Q: The target is a RelE/StbE family mRNA interferase toxin from a type II toxin-antitoxin system of Planctomycetia, possibly a single domain of it: MAKLPNSFRSRNRTTKDFRDLFARLPRRIQELTRSACVLFDADPDHPSLRHHKLDDLKKASHLPDSFSVSITMQYRAIYFVDNNGINVWYWIGTHADCDTFTGKK

The starting binder is a nanobody: EVQLVESGGGLVQPGGSLRLSCAASGYDSSLYLMGWYRQAPGKGREFVAAIFLRGITKYADSVKGRFTISRDNSKNTVYLQMNSLRAEDTAVYYCAASTFSRPLGGYWGQGTQVTVSS

Structure prediction before any mutation:
Amino acid sequence: MAKLPNSFRSRNRTTKDFRDLFARLPRRIQELTRSACVLFDADPDHPSLRHHKLDDLKKASHLPDSFSVSITMQYRAIYFVDNNGINVWYWIGTHADCDTFTGKK
Amino acid sequence: EVQLVESGGGLVQPGGSLRLSCAASGYDSSLYLMGWYRQAPGKGREFVAAIFLRGITKYADSVKGRFTISRDNSKNTVYLQMNSLRAEDTAVYYCAASTFSRPLGGYWGQGTQVTVSS
């Protein structure tokens, strides 16, 4: 698995579930995920990240205070903010799977 | 298919404690997130707490410091220890679980009533 930047790890954690999902991704997508993490750490509002809060809890299976970040047009990652302000990344997959995960389907 | 069965609800005085349990059956390796929601009469369903397979937790602000979620993987069971209970904690408590394609809220239990009153 590609190493994430040290500055990213200071404010971000990953769950085992996230790492299991990540390991199943194509190598190219794994490397683009690292690039997206670098960009997110530098400028989380960069337009290419399509960074936004997830807010449909009635249909959604995601945790409250969850956010989506695009890796590519077809891949997304999701994190929640814990009580200490740390971003905890807990899901990554395709756009279609993300719609199922968040209840938009 | 995962089935969730809650237990441990009941009537308790303010300041008291209860421990809820949720046993999962039909669990497979993709069931990585379990948690609790609650619903009081006339209100929407509200997130309470969740726990990941390896113990990372998230709590609603209204229960932080009073409730503790824990998990016994050998029994496929999640627990909610509720201390310092208040009247506003009165609700039906629902166990929830996720799969790969439907995280929290993909599976629900039938609910267990918690009533906090003098």

Where do they meet?

A: On a surface of target helices, strands and loops. The binder's Phe52 rests against the target's Thr15, Leu63, Phe80 and Tyr90. Nearby lie the target's charged Lys16, Asp17, Arg19 and Asp65, and its Ser61 loop. Numbering is sequential along each chain, with no antibody scheme. All structures and effects on binding are computed, not measured. Each design adds one binder mutation to the incumbent, the best design so far.

Q: How does p.Lys58Arg change binding?

A: It is predicted to erode binding. Lys58, in CDR2, forms a salt bridge with the target's Asp65, touches its Phe80 and hydrogen-bonds to its Val81 backbone. Arginine keeps the charge but yields no reliable pose, perhaps because its broader tip fits poorly.

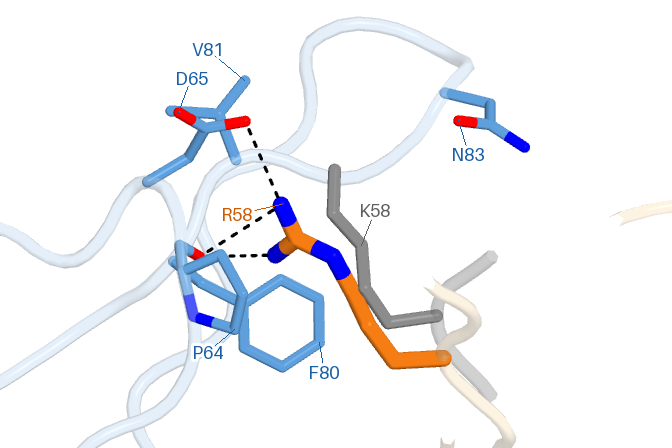
p.Lys58Arg near target Asp65, Phe80 and Val81, with the old side chain gray, the new one orange and target residues blue. In every panel, a dashed line is a polar contact in that particular model; the text follows the consensus of the predictions, so the two can differ.

Q: Would p.Leu104Thr make the binder bind any differently?

A: Yes, more weakly, by prediction. Leu104, in CDR3, hydrogen-bonds through its backbone to the target's Ser61. Threonine could do likewise, yet the model cannot place this design confidently. Branching beside the backbone may disturb the loop.

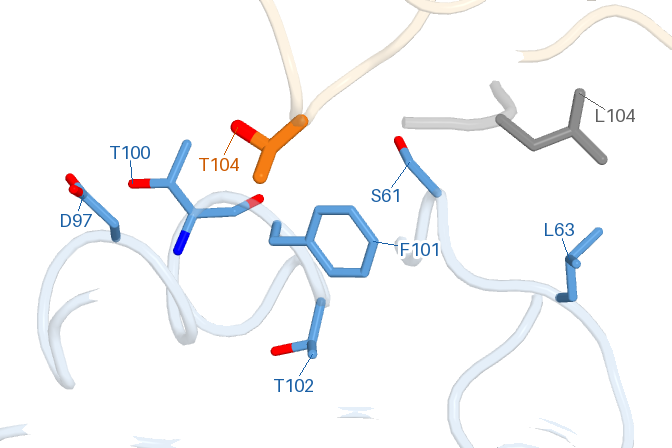
p.Leu104Thr overlaid on the earlier pose, near target Ser61 and Leu63.

Q: Would p.Ala50Leu be preferred over the incumbent?

A: No, the incumbent is expected to bind better. Ala50, in CDR2, only grazes the target's Leu63. With leucine the pose becomes uncertain, suggesting little room for extra bulk.

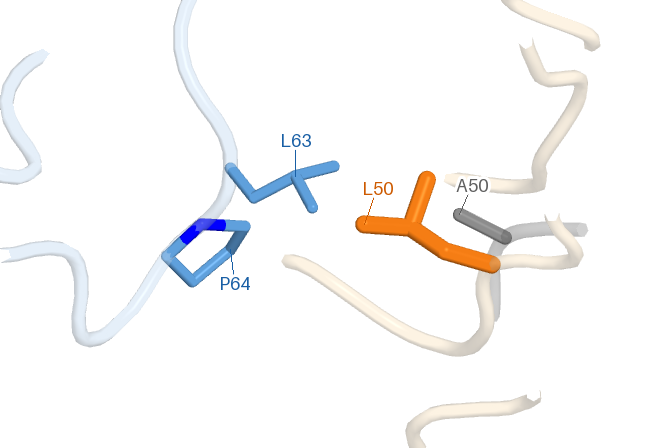
p.Ala50Leu beside target Leu63 and Pro64.

Q: Would p.Leu53Ser outcompete the incumbent?

A: It is predicted to, and becomes the incumbent. Leu53, in CDR2, has no consistent target contact, whereas serine brushes the target's Lys16 and Asp17. A small polar group plausibly suits these charged neighbors. The binder's Tyr37 also reaches target Ala60, while Leu104 loses its bond to target Ser61.

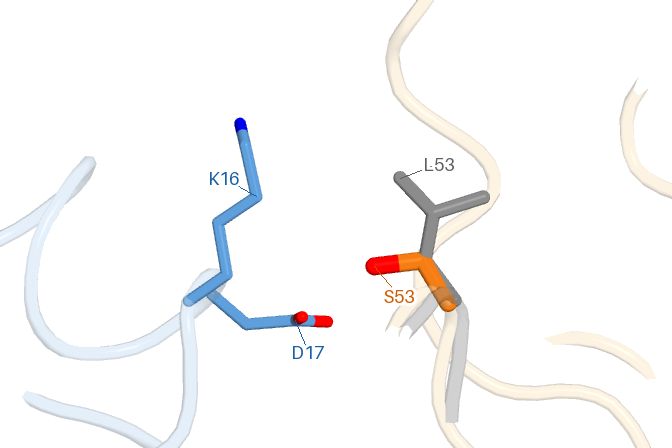
p.Leu53Ser beside target Lys16 and Asp17.

Q: What does p.Leu104Tyr do to binding?

A: It erodes predicted binding. Leu104 now only skims the target's Ala60, Ser61 and Leu63, yet tyrosine leaves no dependable pose. Leucine may matter more for loop shape than for direct contact.

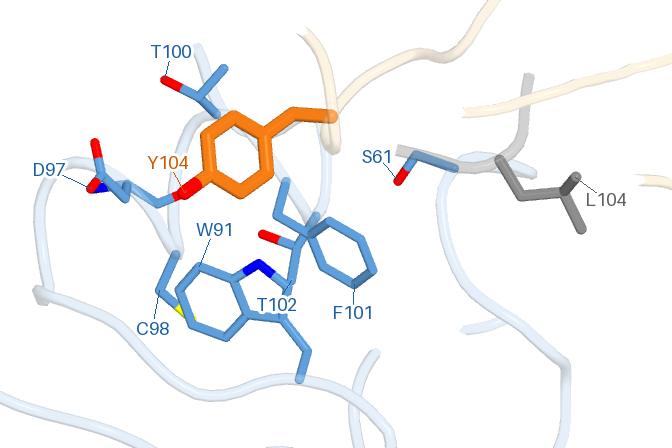
p.Leu104Tyr overlaid on the earlier pose, near target Ser61, Trp91 and Phe101.

Q: Would p.Pro103Asn bind any differently?

A: Essentially no differently in the model, so the incumbent stays. Pro103, in CDR3, lies against the target's Ser61 and Phe101, and asparagine retains only the latter. The binder's Phe100 also leaves target Arg24. Proline's ring seems dispensable.

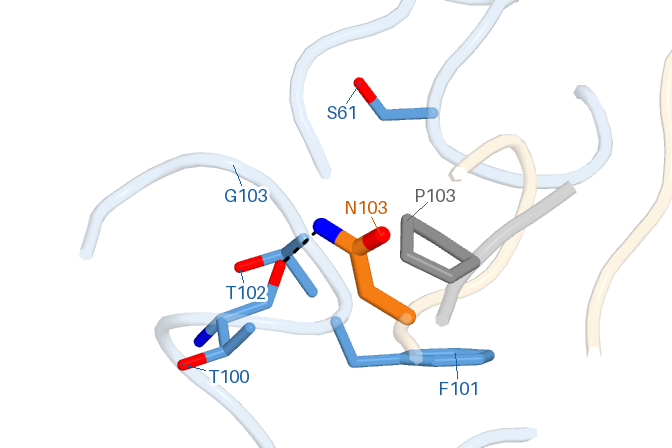
p.Pro103Asn near target Ser61 and Phe101.

Q: Is p.Leu33Glu preferable for engaging the target?

A: No, the incumbent is predicted to bind far better. Leu33, in CDR1, leans on the target's Leu63, and with glutamate no convincing pose emerges. A carboxylate probably sits badly between that nonpolar residue and the target's acidic Asp17.

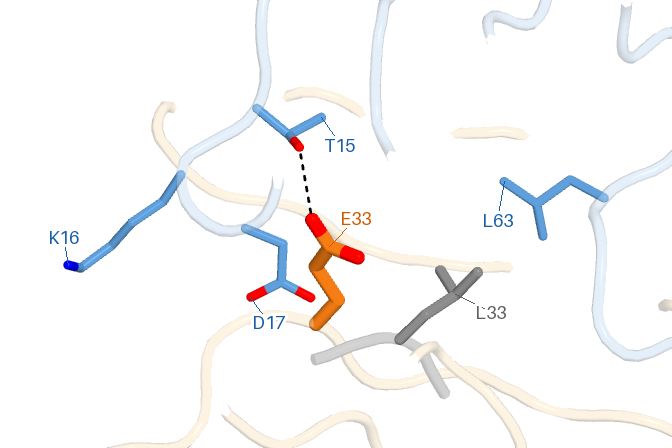
p.Leu33Glu near target Asp17 and Leu63.

Q: Would p.Leu33Ala outcompete the incumbent?

A: No, it is predicted to lose by a wide margin, again without a reliable pose. Alanine adds no charge, so this incumbent seems to depend on Leu33 reaching the target's Leu63.

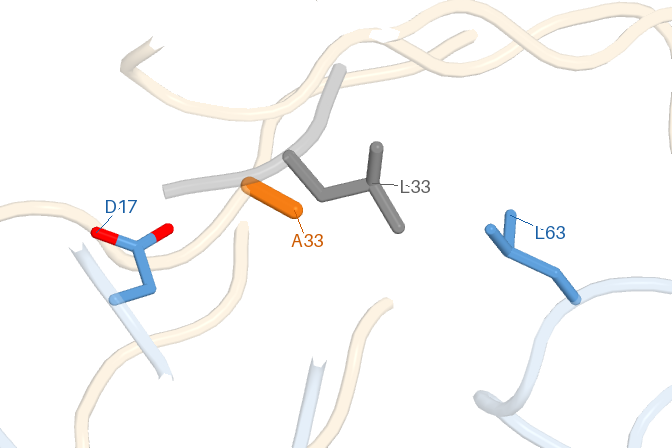
p.Leu33Ala near target Asp17 and Leu63.

Q: How does p.Phe52Tyr affect binding?

A: Predicted binding falls sharply. Phe52, in CDR2, nestles among the target's Thr15, Leu63, Phe80 and Tyr90, and one added hydroxyl leaves the pose unresolved. This largely nonpolar patch may offer it neither space nor a partner.

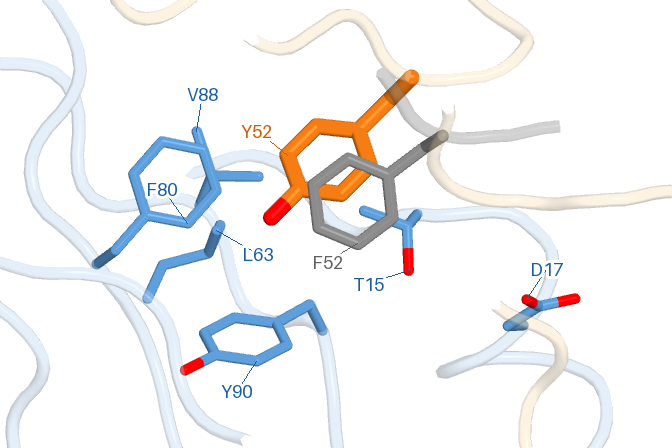
p.Phe52Tyr among target Thr15, Leu63, Phe80 and Tyr90.

Q: Would p.Pro103Leu bind any differently from the incumbent?

A: No, computed binding is about the same, and the incumbent stays. Leucine trades proline's contacts with the target's Ser61 and Phe101 for one with its Asp97. The binder's Ser53 gains a hydrogen bond to target Asp17, while Tyr37 leaves target Ala60. These shifts may cancel out.

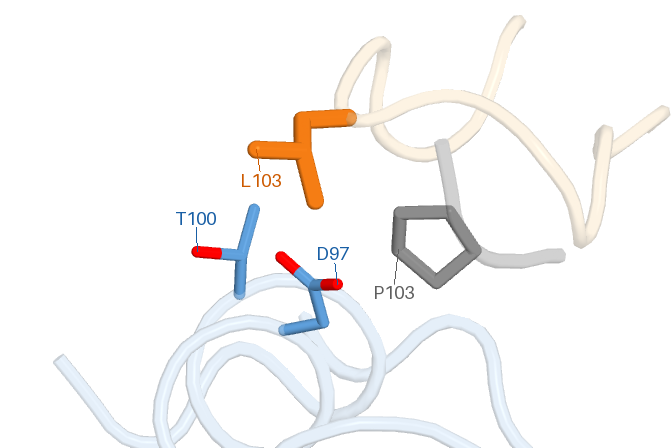
p.Pro103Leu near target Asp97 and Thr100, with the earlier binder overlaid on the new pose.

Q: Would p.Arg54Glu be preferred?

A: Yes, it is predicted to bind far better and becomes the incumbent. Arg54, in CDR2, lies against the target's Lys16 and near its Arg19, all positively charged. Glutamate contacts the target's Thr15 and Lys16 and hydrogen-bonds to the Lys16 backbone. Relieving the repulsion probably outweighs having the target's acidic Asp17 nearby. The binder's Leu33 also gains a backbone hydrogen bond to that Asp17, and its Arg102 engages target Ser61 and Phe101.

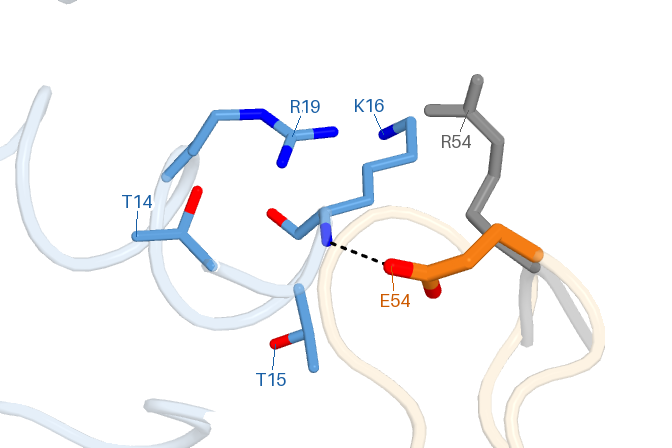
p.Arg54Glu beside target Thr15, Lys16 and Arg19.

Q: On this background, would p.Leu33Ala outcompete the incumbent?

A: Yes, it is now predicted to win, and is carried forward. Alanine gives up the target's Leu63 but keeps the backbone bond to its Asp17. The binder's Tyr32 gains target Leu21, and Tyr37 hydrogen-bonds to the target's Ser61 backbone, while Arg102 loses its new contacts. Only p.Arg54Glu separates this from the earlier attempt, so Glu54 may anchor the binder well enough for a smaller side chain to let it settle differently.

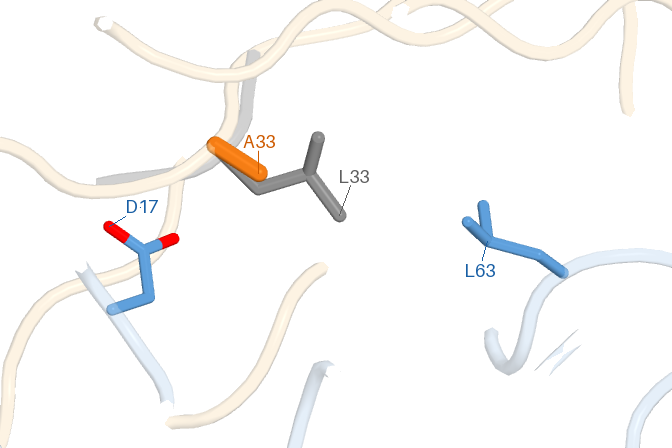
p.Leu33Ala beside target Asp17 and Leu63.

Q: What is the effect of p.Ile56Tyr?

A: A large loss of predicted binding. Ile56, in CDR2, touches the target's Arg13, and tyrosine adds its Thr15 and Val88. But the binder's Ala33 and Tyr37 lose their hydrogen bonds, and Tyr32 leaves target Leu21. The ring may lever the binder out of position.

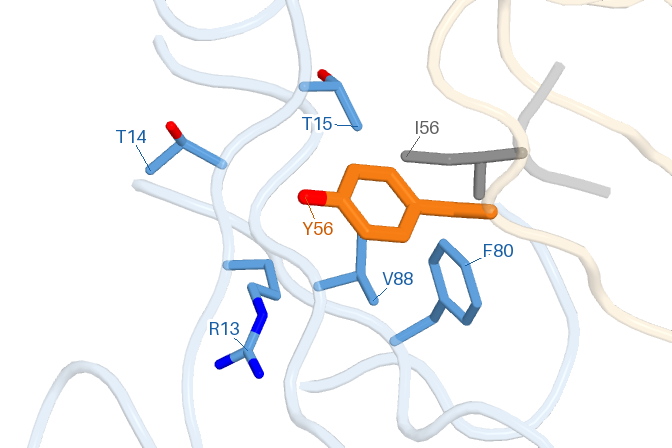
p.Ile56Tyr near target Arg13, Thr15 and Val88.

Q: Would p.Phe52Gly bind any differently?

A: Yes, much more weakly in the model. Glycine vacates the target's Thr15, Leu63, Phe80 and Tyr90 patch and merely grazes its Asp17. A new salt bridge from the binder's Glu54 to target Arg19 apparently cannot replace that packing.

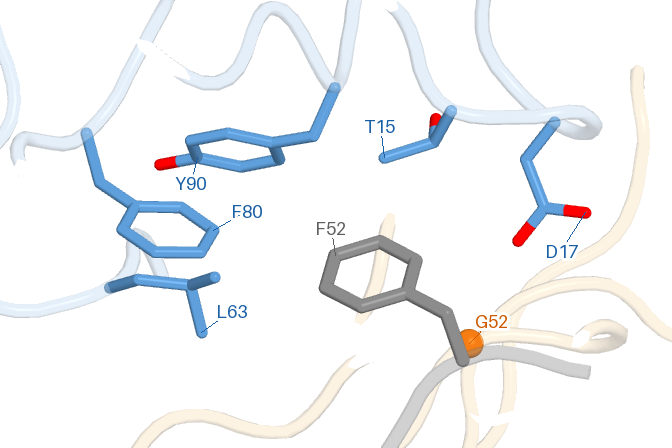
p.Phe52Gly among target Thr15, Leu63, Phe80 and Tyr90.

Q: Would p.Pro103Lys be favored over the incumbent?

A: No, the incumbent is expected to bind far better. Lysine keeps proline's contact with the target's Phe101 and adds its Ser61, but the binder's Ala33 and Tyr37 hydrogen bonds disappear. A long, charged side chain may be more disruptive than asparagine or leucine, although those were tried on an earlier incumbent.

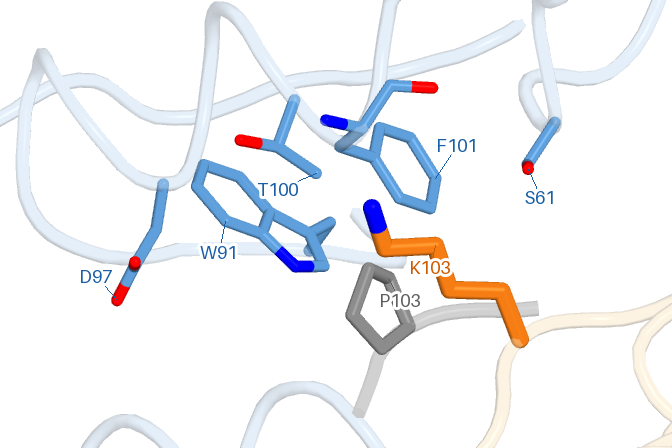
p.Pro103Lys near target Ser61 and Phe101.

Q: Would p.Phe100Asp outcompete the incumbent?

A: No, it is predicted to lose heavily. Phe100, in CDR3, rests on the target's Arg24, and aspartate forms a salt bridge there. However, the binder's Tyr32 leaves target Leu21, and Tyr37 no longer presses against target Ser61. The aromatic ring may support the surrounding interface in a way a charge pair cannot.

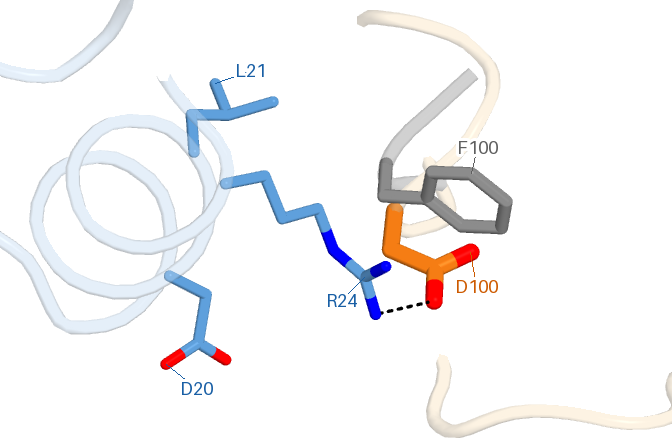
p.Phe100Asp near target Asp20, Leu21 and Arg24.

Q: How does p.Lys58Ser change binding?

A: Predicted binding stays about level, and the incumbent remains. Serine still touches the target's Leu63 and Phe80, but loses lysine's salt bridge to target Asp65 and hydrogen bond to target Val81. Those bonds seem to add little overall, so arginine's earlier trouble may reflect shape.

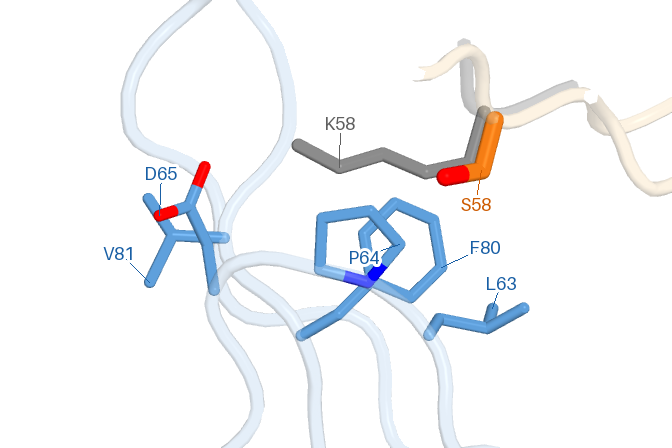
p.Lys58Ser near target Leu63, Asp65 and Phe80.

Q: Would p.Leu104Tyr make this incumbent bind any differently?

A: Yes, far more weakly, by prediction. Leu104 again has its backbone bond to the target's Ser61. Tyrosine instead hydrogen-bonds to the target's Asp17 and Tyr90 backbone and touches its Phe101, while the binder's Tyr37 loses target Ser61. The new contacts seem to displace more useful ones.

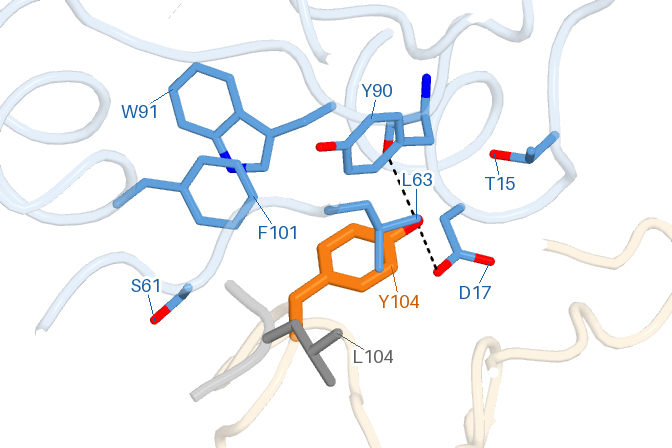
p.Leu104Tyr near target Asp17, Ser61, Tyr90 and Phe101.

Q: Would p.Ser98Gly be preferred?

A: No, the incumbent is predicted to bind better. Ser98, in CDR3, just brushes the target's Asp17, and glycine makes no lasting contact. The binder's Tyr32 stops packing against target Asp17, Asp20 and Leu21, perhaps because a more flexible CDR3 supports it less well.

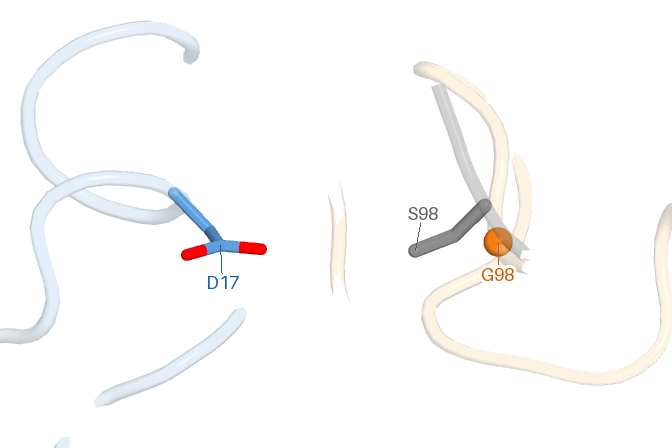
p.Ser98Gly near target Asp17.

Q: Which design is best overall?

A: The one carrying p.Leu53Ser, p.Arg54Glu and p.Leu33Ala. It has a confidently modelled interface and is predicted to bind far better than the start: EVQLVESGGGLVQPGGSLRLSCAASGYDSSLYAMGWYRQAPGKGREFVAAIFSEGITKYADSVKGRFTISRDNSKNTVYLQMNSLRAEDTAVYYCAASTFSRPLGGYWGQGTQVTVSS

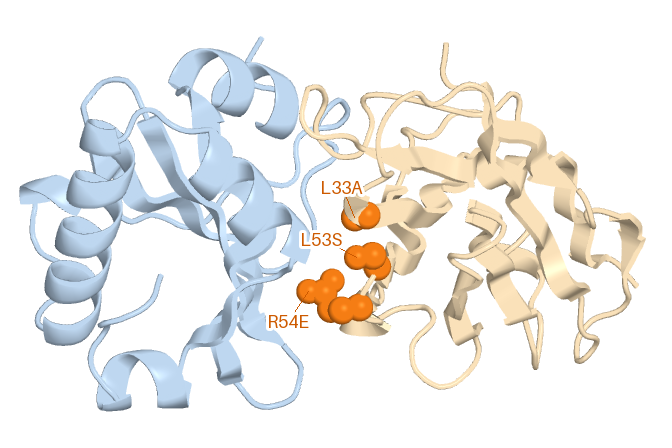
The final complex, with the target pale blue, the binder pale orange and side chains that differ from the start as orange spheres.

Q: What does this target want from a binder?

A: The predictions favor phenylalanine at binder position 52, filling the target's Thr15, Leu63, Phe80 and Tyr90 patch. Beside the target's Lys16, they favor a small polar residue at 53 and glutamate over arginine at 54. Alanine is preferred at 33, but only with Glu54 present.

The better arrangement holds the binder's Tyr32 against the target's Asp17, Asp20 and Leu21, the Ala33 backbone on target Asp17, and Tyr37 and the Leu104 backbone on target Ser61. Binder Ser98, Phe100 and Leu104 are best kept. Position 58 tolerates serine, and 103 tolerates asparagine or leucine on the background tested.

The predictions disfavor extra bulk at binder positions 50, 52, 56 and 104, glycine at 52 or 98, acids at 33 or 100, arginine at 58 and lysine at 103. A new contact appears to be a poor trade when it unsettles the rest of the interface.